Biochemist: How does the starting nanobody sit on its target, a nuclear transport factor 2 family protein from Alphaproteobacteria?

Target: MTGMPDKQTYAEIADVVKTYVEGMCENDPAKLRRAMHERMCCIGHFQGGLEWDSRDAFIAGVDKAVDAPDPAPWYAINTISVFGDVAMVQVENIWLGDHYDDTLTLLHHAGRWVIVSKVFYLRPEK

Starting nanobody: EVQLVESGGRLVRTGGSLRLSCAASGYTYNLRIAGWFRQAPGKEREVVAAIRSLSDRTWYADSVKGRFTISRDNAKNTVYLQMNSLKPEDTAVYYCARTAGRIKLSRLGEGADYWGQGTQVTVSS

The predicted pose of the binder on its target:
């Protein structure tokens, strides 16, 4: 790996995050499998209960919950930090009307960036 | 301590219209889905319409599509069911219900967390 990350590295990481958000909002398991490593976990509290889901459990939960694809999902990437073949992303999005703050860890593996963990915070309703 | 109170049920003629209201009180912050169920005498309770509290997504049973409209007013913590082109088969006790679950609207019939006491709708021929 070379020294400082270049603009293409940040663009590639942002594209993986976009694919993840779109997959979740569109109920598109192919996008989710592309963005998320098979062995990753989604972790956080939902309404006081701990969730600790595999990627495939997360995909199944999306399928259970999404009525119809969202054609214009909203999200904002607030931070991308890159150190070699590892990255951390803070991204917020609206999913099913709820506001989530996601902390994503990514790894450059087998020629591409892929999400290897997600820890989420569900913002309380105002 | 969540309480749901239905109102607006009455006797109407076939072809008539009626609007039901469901006012909620207590802590409803986490209740993502609201809906209307009905139960006719001798029949199982069935979901007829559902709406998300934080979006414009709705769902309707095939038997009421195009005739019933579910809506909400979050400032009043109230959910409505506008019923048009009423038929005798719409005669039932109507219940409003809410759930915290992350499920498709069409799956609300699999269980709701809170229920009202019901309001009678009778459609005469």
């Amino acid at each position: 790996m070379t020294g400082m990350p270049d603009k293409q590295t940040y663009a590639e990481i942002a594209d993986v995050v976009k694919t993840y958000v779109e997959g979740m909002c569109e109920n598109d398991p192919a996008k989710l499998r592309r963005a998320m490593h098979e062995r990753m976990c989604c972790i956080g509290h939902f309404q006081g209960g701990l969730e600790w889901d595999s990627r495939d459990a997360f995909i199944a939960g999306v399928d259970k919950a999404v009525d119809a694809p969202d054609p214009a999902p909203w999200y904002a990437i607030n931070t991308i930090s890159v150190f070699g073949d590892v990255a951390m992303v803070q991204v917020e999005n609206i999913w099913l009307g709820d506001h989530y703050d996601d902390t994503l860890t990514l790894l450059h593996h087998a020629g591409r960036w892929v999400i290897v963990s997600k820890v989420f915070y569900l913002r309380p309703e105002k | 301590e969540v309480q749901l109170v239905e109102s607006g049920g009455r006797l109407v003629r076939t072809g008539g219209s009626l609007r039901l209201s469901c006012a909620a009180s207590g802590y409803t912050y986490n209740l993502r889905i609201a809906g209307w169920f009905r139960q006719a005498p001798g029949k199982e309770r069935e979901v007829v319409a559902a709406i998300r509290s934080l979006s414009d997504r709705t769902w309707y049973a095939d038997s009421v599509k195009g005739r019933f409209t579910i809506s909400r007013d979050n400032a009043k913590n109230t959910v409505y069911l506008q019923m048009n082109s009423l038929k005798p088969e719409d005669t039932a006790v109507y219940y409003c219900a809410r759930t915290a679950g992350r499920i498709k609207l069409s799956r609300l019939g699999e269980g709701a967390d809170y229920w009202g006491q019901g309001t009678q709708v009778t459609v005469s021929s």

Structural biologist: Numbering sequentially along each chain, CDR1 meets target Q47, D98 and the C-terminal tail, CDR2 reaches the loops around D67 and G97, and CDR3 lies against F46, E51 and K64 through D67. All structures and binding changes here are computed, not measured.

Biochemist: Binder R57 rests on target A68 and hydrogen-bonds to its backbone. Does R57V gain or lose predicted affinity?

Structural biologist: Neither; predicted affinity is conserved, so the parent sequence stays. Valine only grazes target D67, suggesting the arginine's contacts are dispensable.

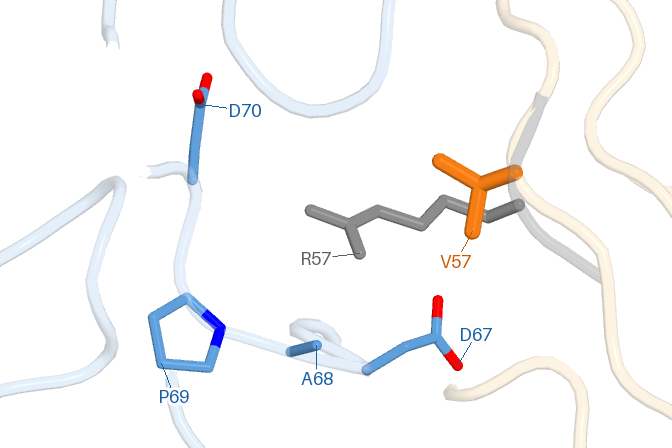
R57V near target D67 and A68, with the old side chain gray, the new one orange and target residues blue. These views use one predicted model apiece and draw its polar contacts as dashes; the text goes by what most predictions agree on, which may be fewer bonds.

Biochemist: Binder R102 lies against target F46 and salt-bridges E51. Would R102L make a poorer binder?

Structural biologist: Yes, a far poorer one is predicted, with no reliable placement. Leucine is hydrophobic but shorter and uncharged, so the lost pairing with E51 probably matters.

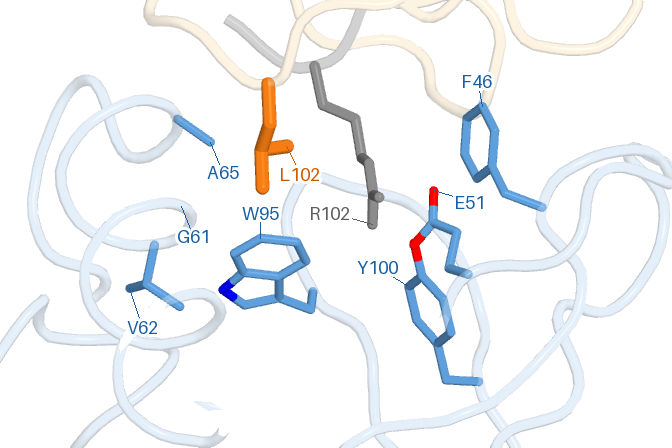
R102L beside target F46, E51 and Y100.

Biochemist: Binder R32 forms a salt bridge with target D98. Would R32K lose grip?

Structural biologist: Yes, its modelled grip loosens sharply, and no convincing arrangement emerges. Lysine keeps the charge, so arginine's broad, flat guanidinium group may be what fits.

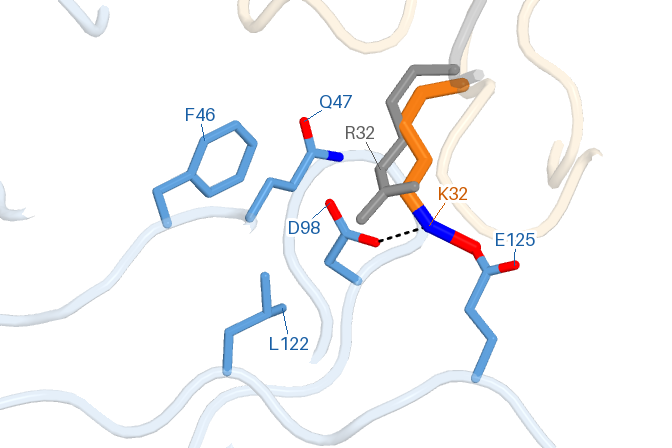
R32K near target F46, Q47 and D98.

Biochemist: Binder G101 makes no consistent target contact. If I order G101S, should I expect better or worse binding?

Structural biologist: About the same, by prediction. Serine also stays clear of the target, and the loop seems to accommodate it.

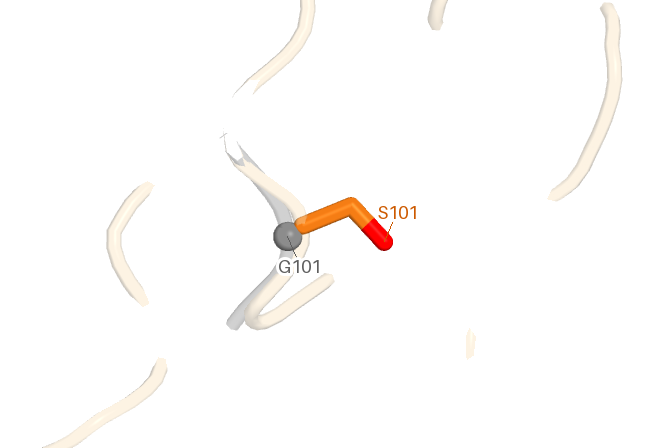
G101S, with no target residue close enough to draw.

Biochemist: Binder R52 salt-bridges target D67, hydrogen-bonds to the A65 backbone and touches L96. Might R52W bind more poorly?

Structural biologist: Yes, much poorer binding is expected, and the placement becomes uncertain. Tryptophan cannot replace the salt bridge, and its bulk may fit badly.

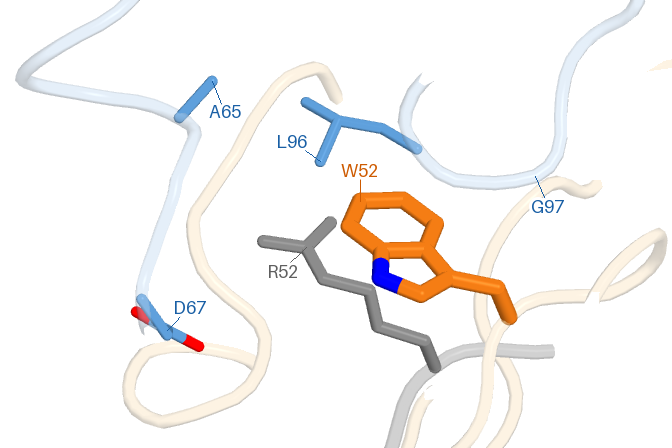
R52W near target A65, D67 and L96.

Biochemist: Does R52K, which keeps a positive charge at that site, show enhanced affinity?

Structural biologist: No, computed affinity is greatly diminished, again without a dependable pose. Both swaps remove the guanidinium, which probably engages target D67 and the A65 backbone at once.

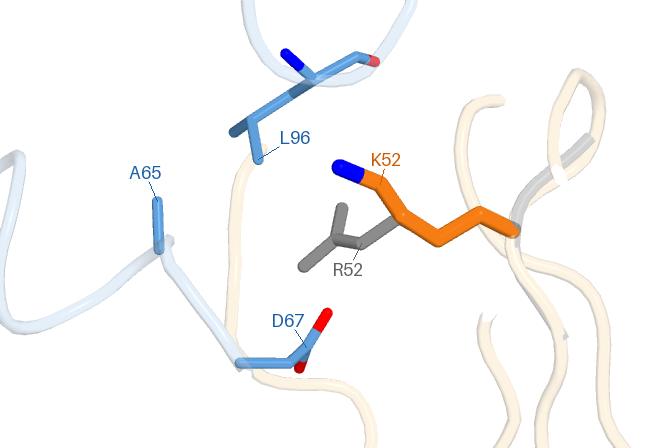
R52K laid onto the earlier pose, near target A65, D67 and L96.

Biochemist: Binder L54 sits against target G97, D98 and E125. Does L54R gain or lose affinity?

Structural biologist: It gains predicted affinity and becomes the parent sequence. R54 salt-bridges target D98 and hydrogen-bonds to the G97 backbone, so a cation apparently suits this acidic patch. Binder R32 also picks up target F46 and Q47, while binder N30 loses its backbone bond to Q47.

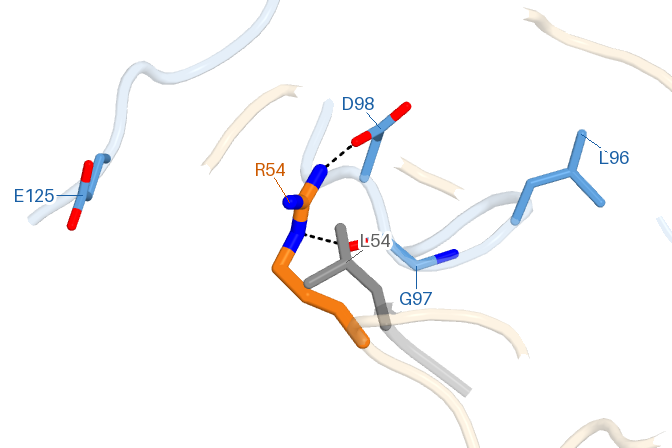
L54R beside target G97, D98 and E125.

Biochemist: Binder K104 lies along target K64, A65 and V66, bonding backbone to backbone with K64. Suppose K104Q were present: a poorer binder?

Structural biologist: Yes, far poorer in the predictions, with no trustworthy pose. Glutamine could make the same backbone bond, so lysine's charge or reach probably matters at this helix end.

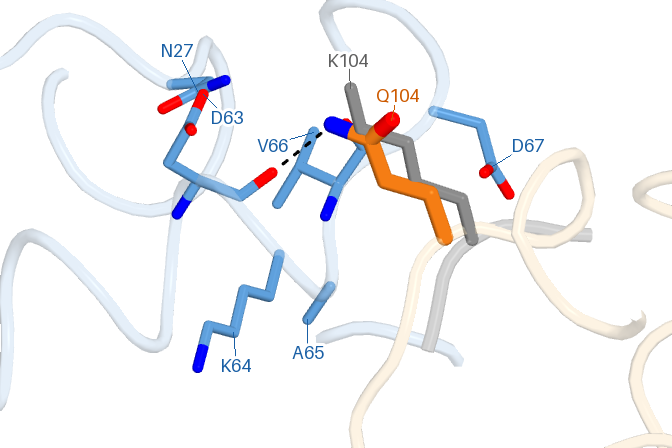
K104Q near target D63 through D67.

Biochemist: Binder R57 now hydrogen-bonds to the backbones of target A68 and P69. Would R57I loosen the grip?

Structural biologist: No, the modelled grip is about the same. Isoleucine leans on target D67 instead, and the swap is not kept.

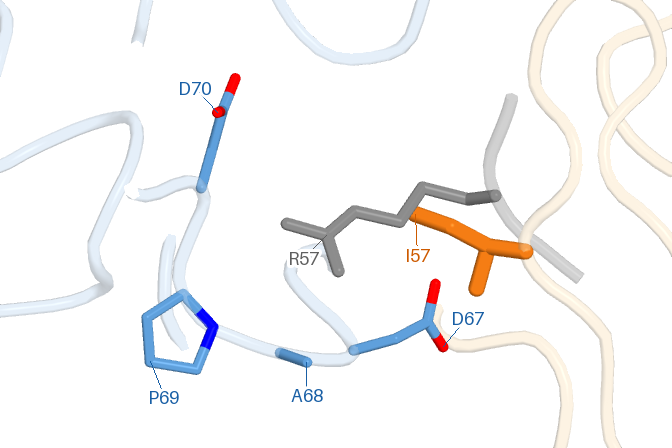
R57I near target D67, A68 and P69.

Biochemist: Back at binder K104, alongside target K64 through V66, would K104H bind better or worse?

Structural biologist: Worse; predicted binding drops. The nanobody adopts a different pose, with histidine touching target F46 and hydrogen-bonding to Q47 and D98. Those contacts apparently cannot make up for the arrangement lysine supports.

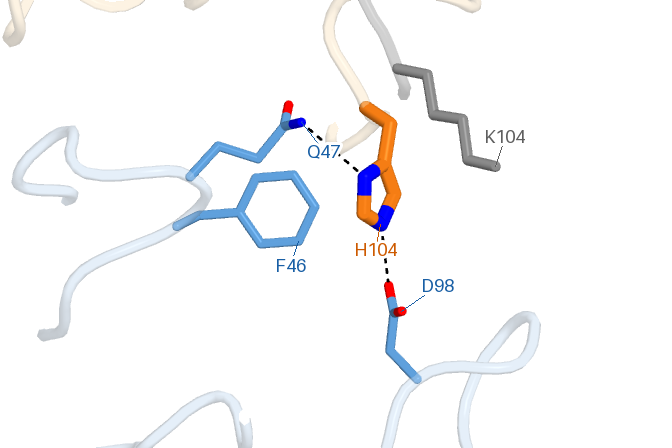
K104H near target F46, Q47 and D98, with the old binder laid onto the new pose.

Biochemist: Might R57M, replacing the arginine that bonds to target A68 and P69, bind more poorly?

Structural biologist: No, similar binding is expected, and the parent sequence stands. Methionine also settles against target D67, reinforcing the impression of a tolerant position.

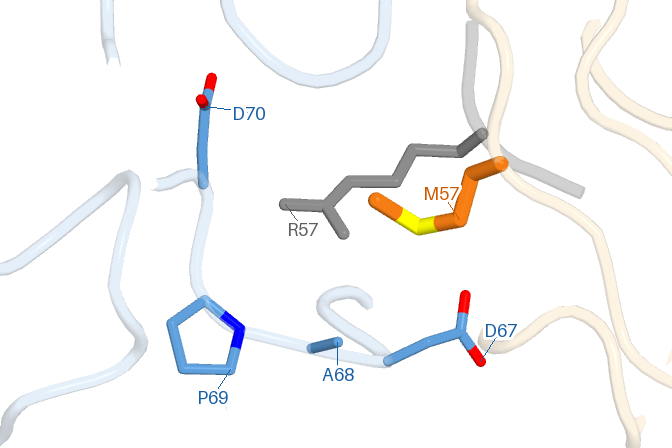
R57M near target D67, A68 and P69.

Biochemist: Binder Y27 just brushes target E125. Does Y27I enhance affinity?

Structural biologist: No, computed affinity is comparable, so tyrosine stays. Isoleucine makes no lasting contact, and shifts elsewhere may cancel: binder N30 and R52 regain contacts while Y29, R32 and R54 lose some.

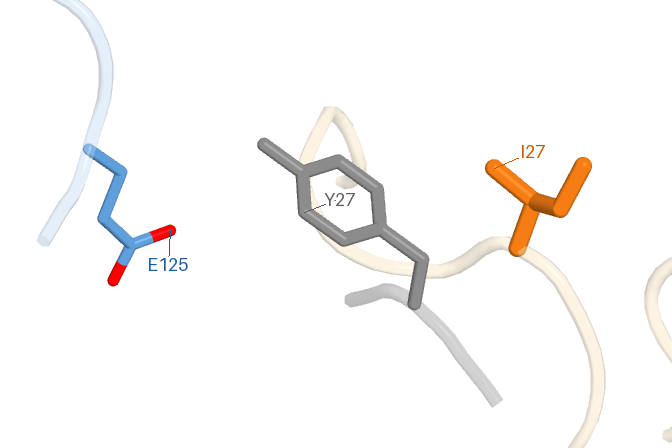
Y27I near target E125.

Biochemist: Binder Y29 rests on target P124 and E125, and binder N30 on target Q47. Does Y29G/N30D gain or lose affinity?

Structural biologist: It gains predicted affinity, and both swaps join the parent sequence. G29 only skims target E125, and D30 has no stable partner. Binder R52 regains target L96, while binder R32 loses its bond to Q47. These contacts don't readily explain the gain, and neither swap can be credited alone.

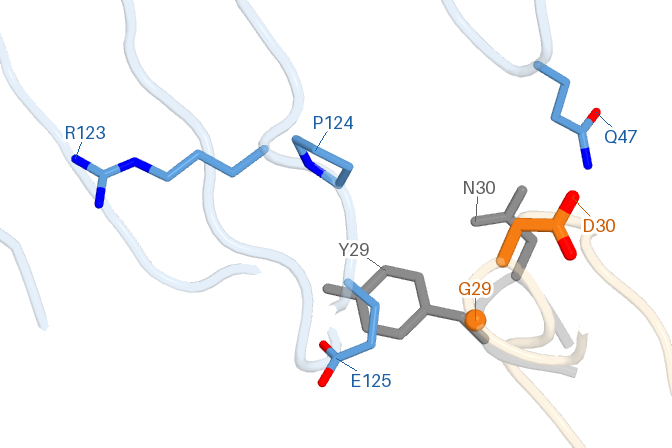
Y29G/N30D near target Q47, P124 and E125.

Biochemist: Binder G29 skims target E125, while binder L105 touches target D67 and bonds to it through its own backbone. Would G29Y/L105N make a poorer binder?

Structural biologist: Yes, a much poorer one is predicted, with no clear docking. Earlier designs dock with Y29, which casts suspicion on losing leucine's packing, but L105N is never examined alone.

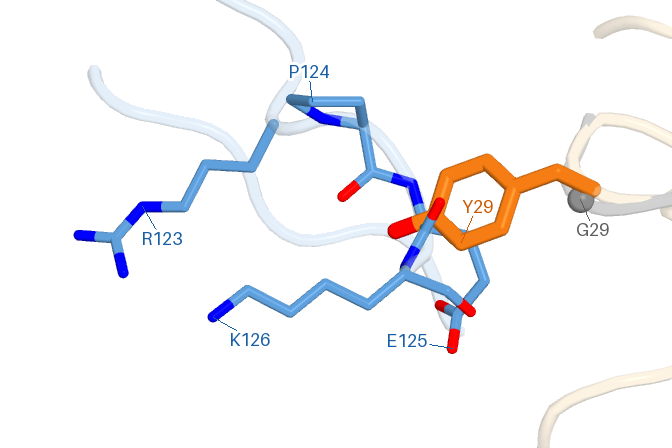
G29Y laid onto the earlier pose, near target P124 and E125.

Biochemist: Binder R52 holds target A65, D67 and L96, and binder K104 lines target K64 through D67. Would R52V/K104H lose grip?

Structural biologist: Yes, the predicted grip loosens greatly, leaving no reliable pose. Both positions are sensitive to single swaps, so both changes may contribute.

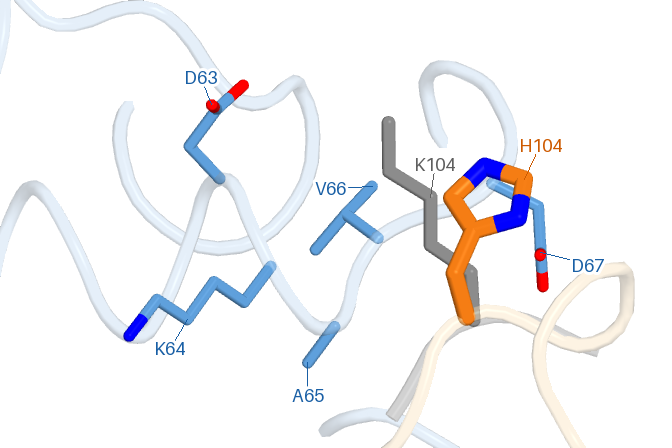
K104H laid onto the earlier pose, near target D63 through D67.

Biochemist: Binder S55 has no regular target partner. Should I expect better or worse binding from S55A?

Structural biologist: Better; predicted binding improves, making this the parent sequence. Alanine lightly touches target L96 and G97, while binder R57 loses its bond to target A68. A methyl may suit the neighbouring leucine better than a hydroxyl does, though such faint contact is thin evidence.

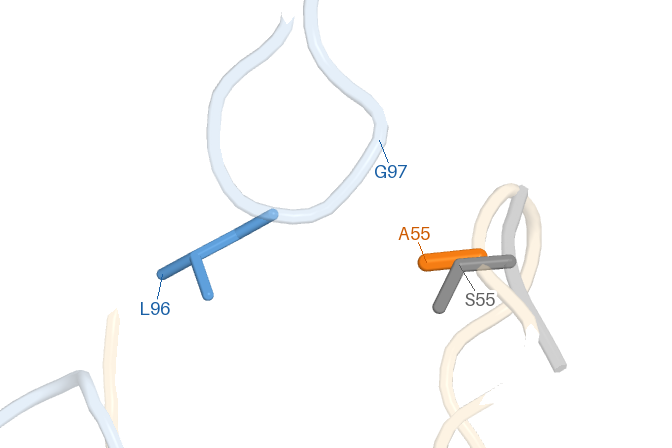
S55A beside target L96 and G97.

Biochemist: The backbone of binder A100 hydrogen-bonds to target Q47. Might A100S bind more poorly?

Structural biologist: No, similar binding is expected, and alanine stays. Serine bonds to Q47, as does binder R32 again, so an added hydrogen bond need not help, perhaps because it replaces one to water.

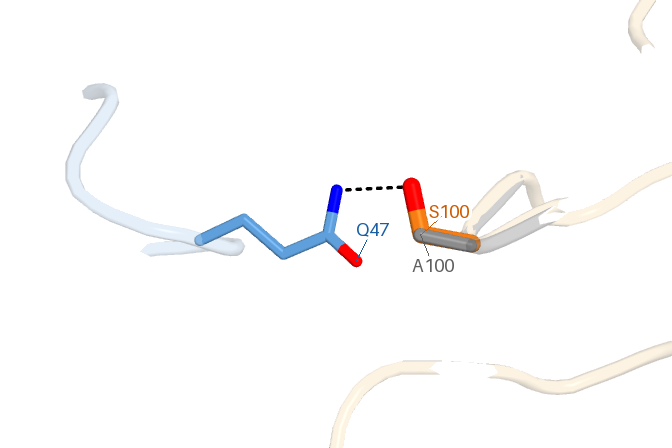
A100S beside target Q47.

Biochemist: Binder R107 makes no persistent target contact. Does the charge reversal R107D enhance affinity?

Structural biologist: No, modelled affinity is comparable, and the swap is left out. Aspartate merely grazes target K64, probably too lightly for the opposite charges to matter.

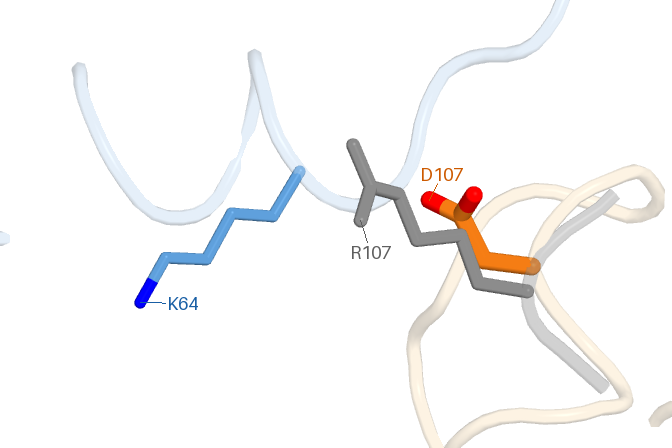
R107D near target K64.

Biochemist: Which design comes out best overall?

Structural biologist: The Y29G/N30D/L54R/S55A variant, predicted to bind far better than the start, with moderate confidence in its interface. Its sequence is: EVQLVESGGRLVRTGGSLRLSCAASGYTGDLRIAGWFRQAPGKEREVVAAIRSRADRTWYADSVKGRFTISRDNAKNTVYLQMNSLKPEDTAVYYCARTAGRIKLSRLGEGADYWGQGTQVTVSS

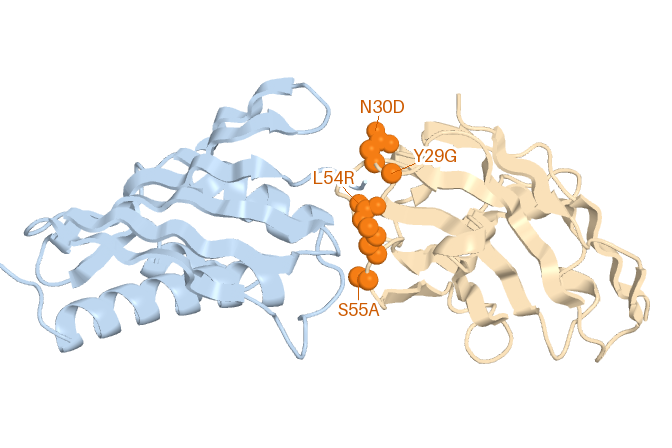
The final complex, with the target pale blue, the binder pale orange and side chains that differ from the start as orange spheres.

Biochemist: So what does this target want from a binder?

Structural biologist: The predictions favor arginines facing its acidic residues: binder R32 at target D98, R52 at D67, R102 at E51, and R54 at D98 and, in the final design, E125. Binder R32 and R102 also lie against target F46. K104 belongs along target K64 through D67, probably with L105 beside it. Alanine is preferred to serine at binder 55, and G29 with D30 is favored as a pair, while positions 27, 57, 100, 101 and 107 tolerate the swaps examined.

They argue against removing the positive charge at binder 52, 102 or 104, and against treating lysine as a substitute for arginine at 32 or 52, where shape and hydrogen bonding seem to matter as well as charge.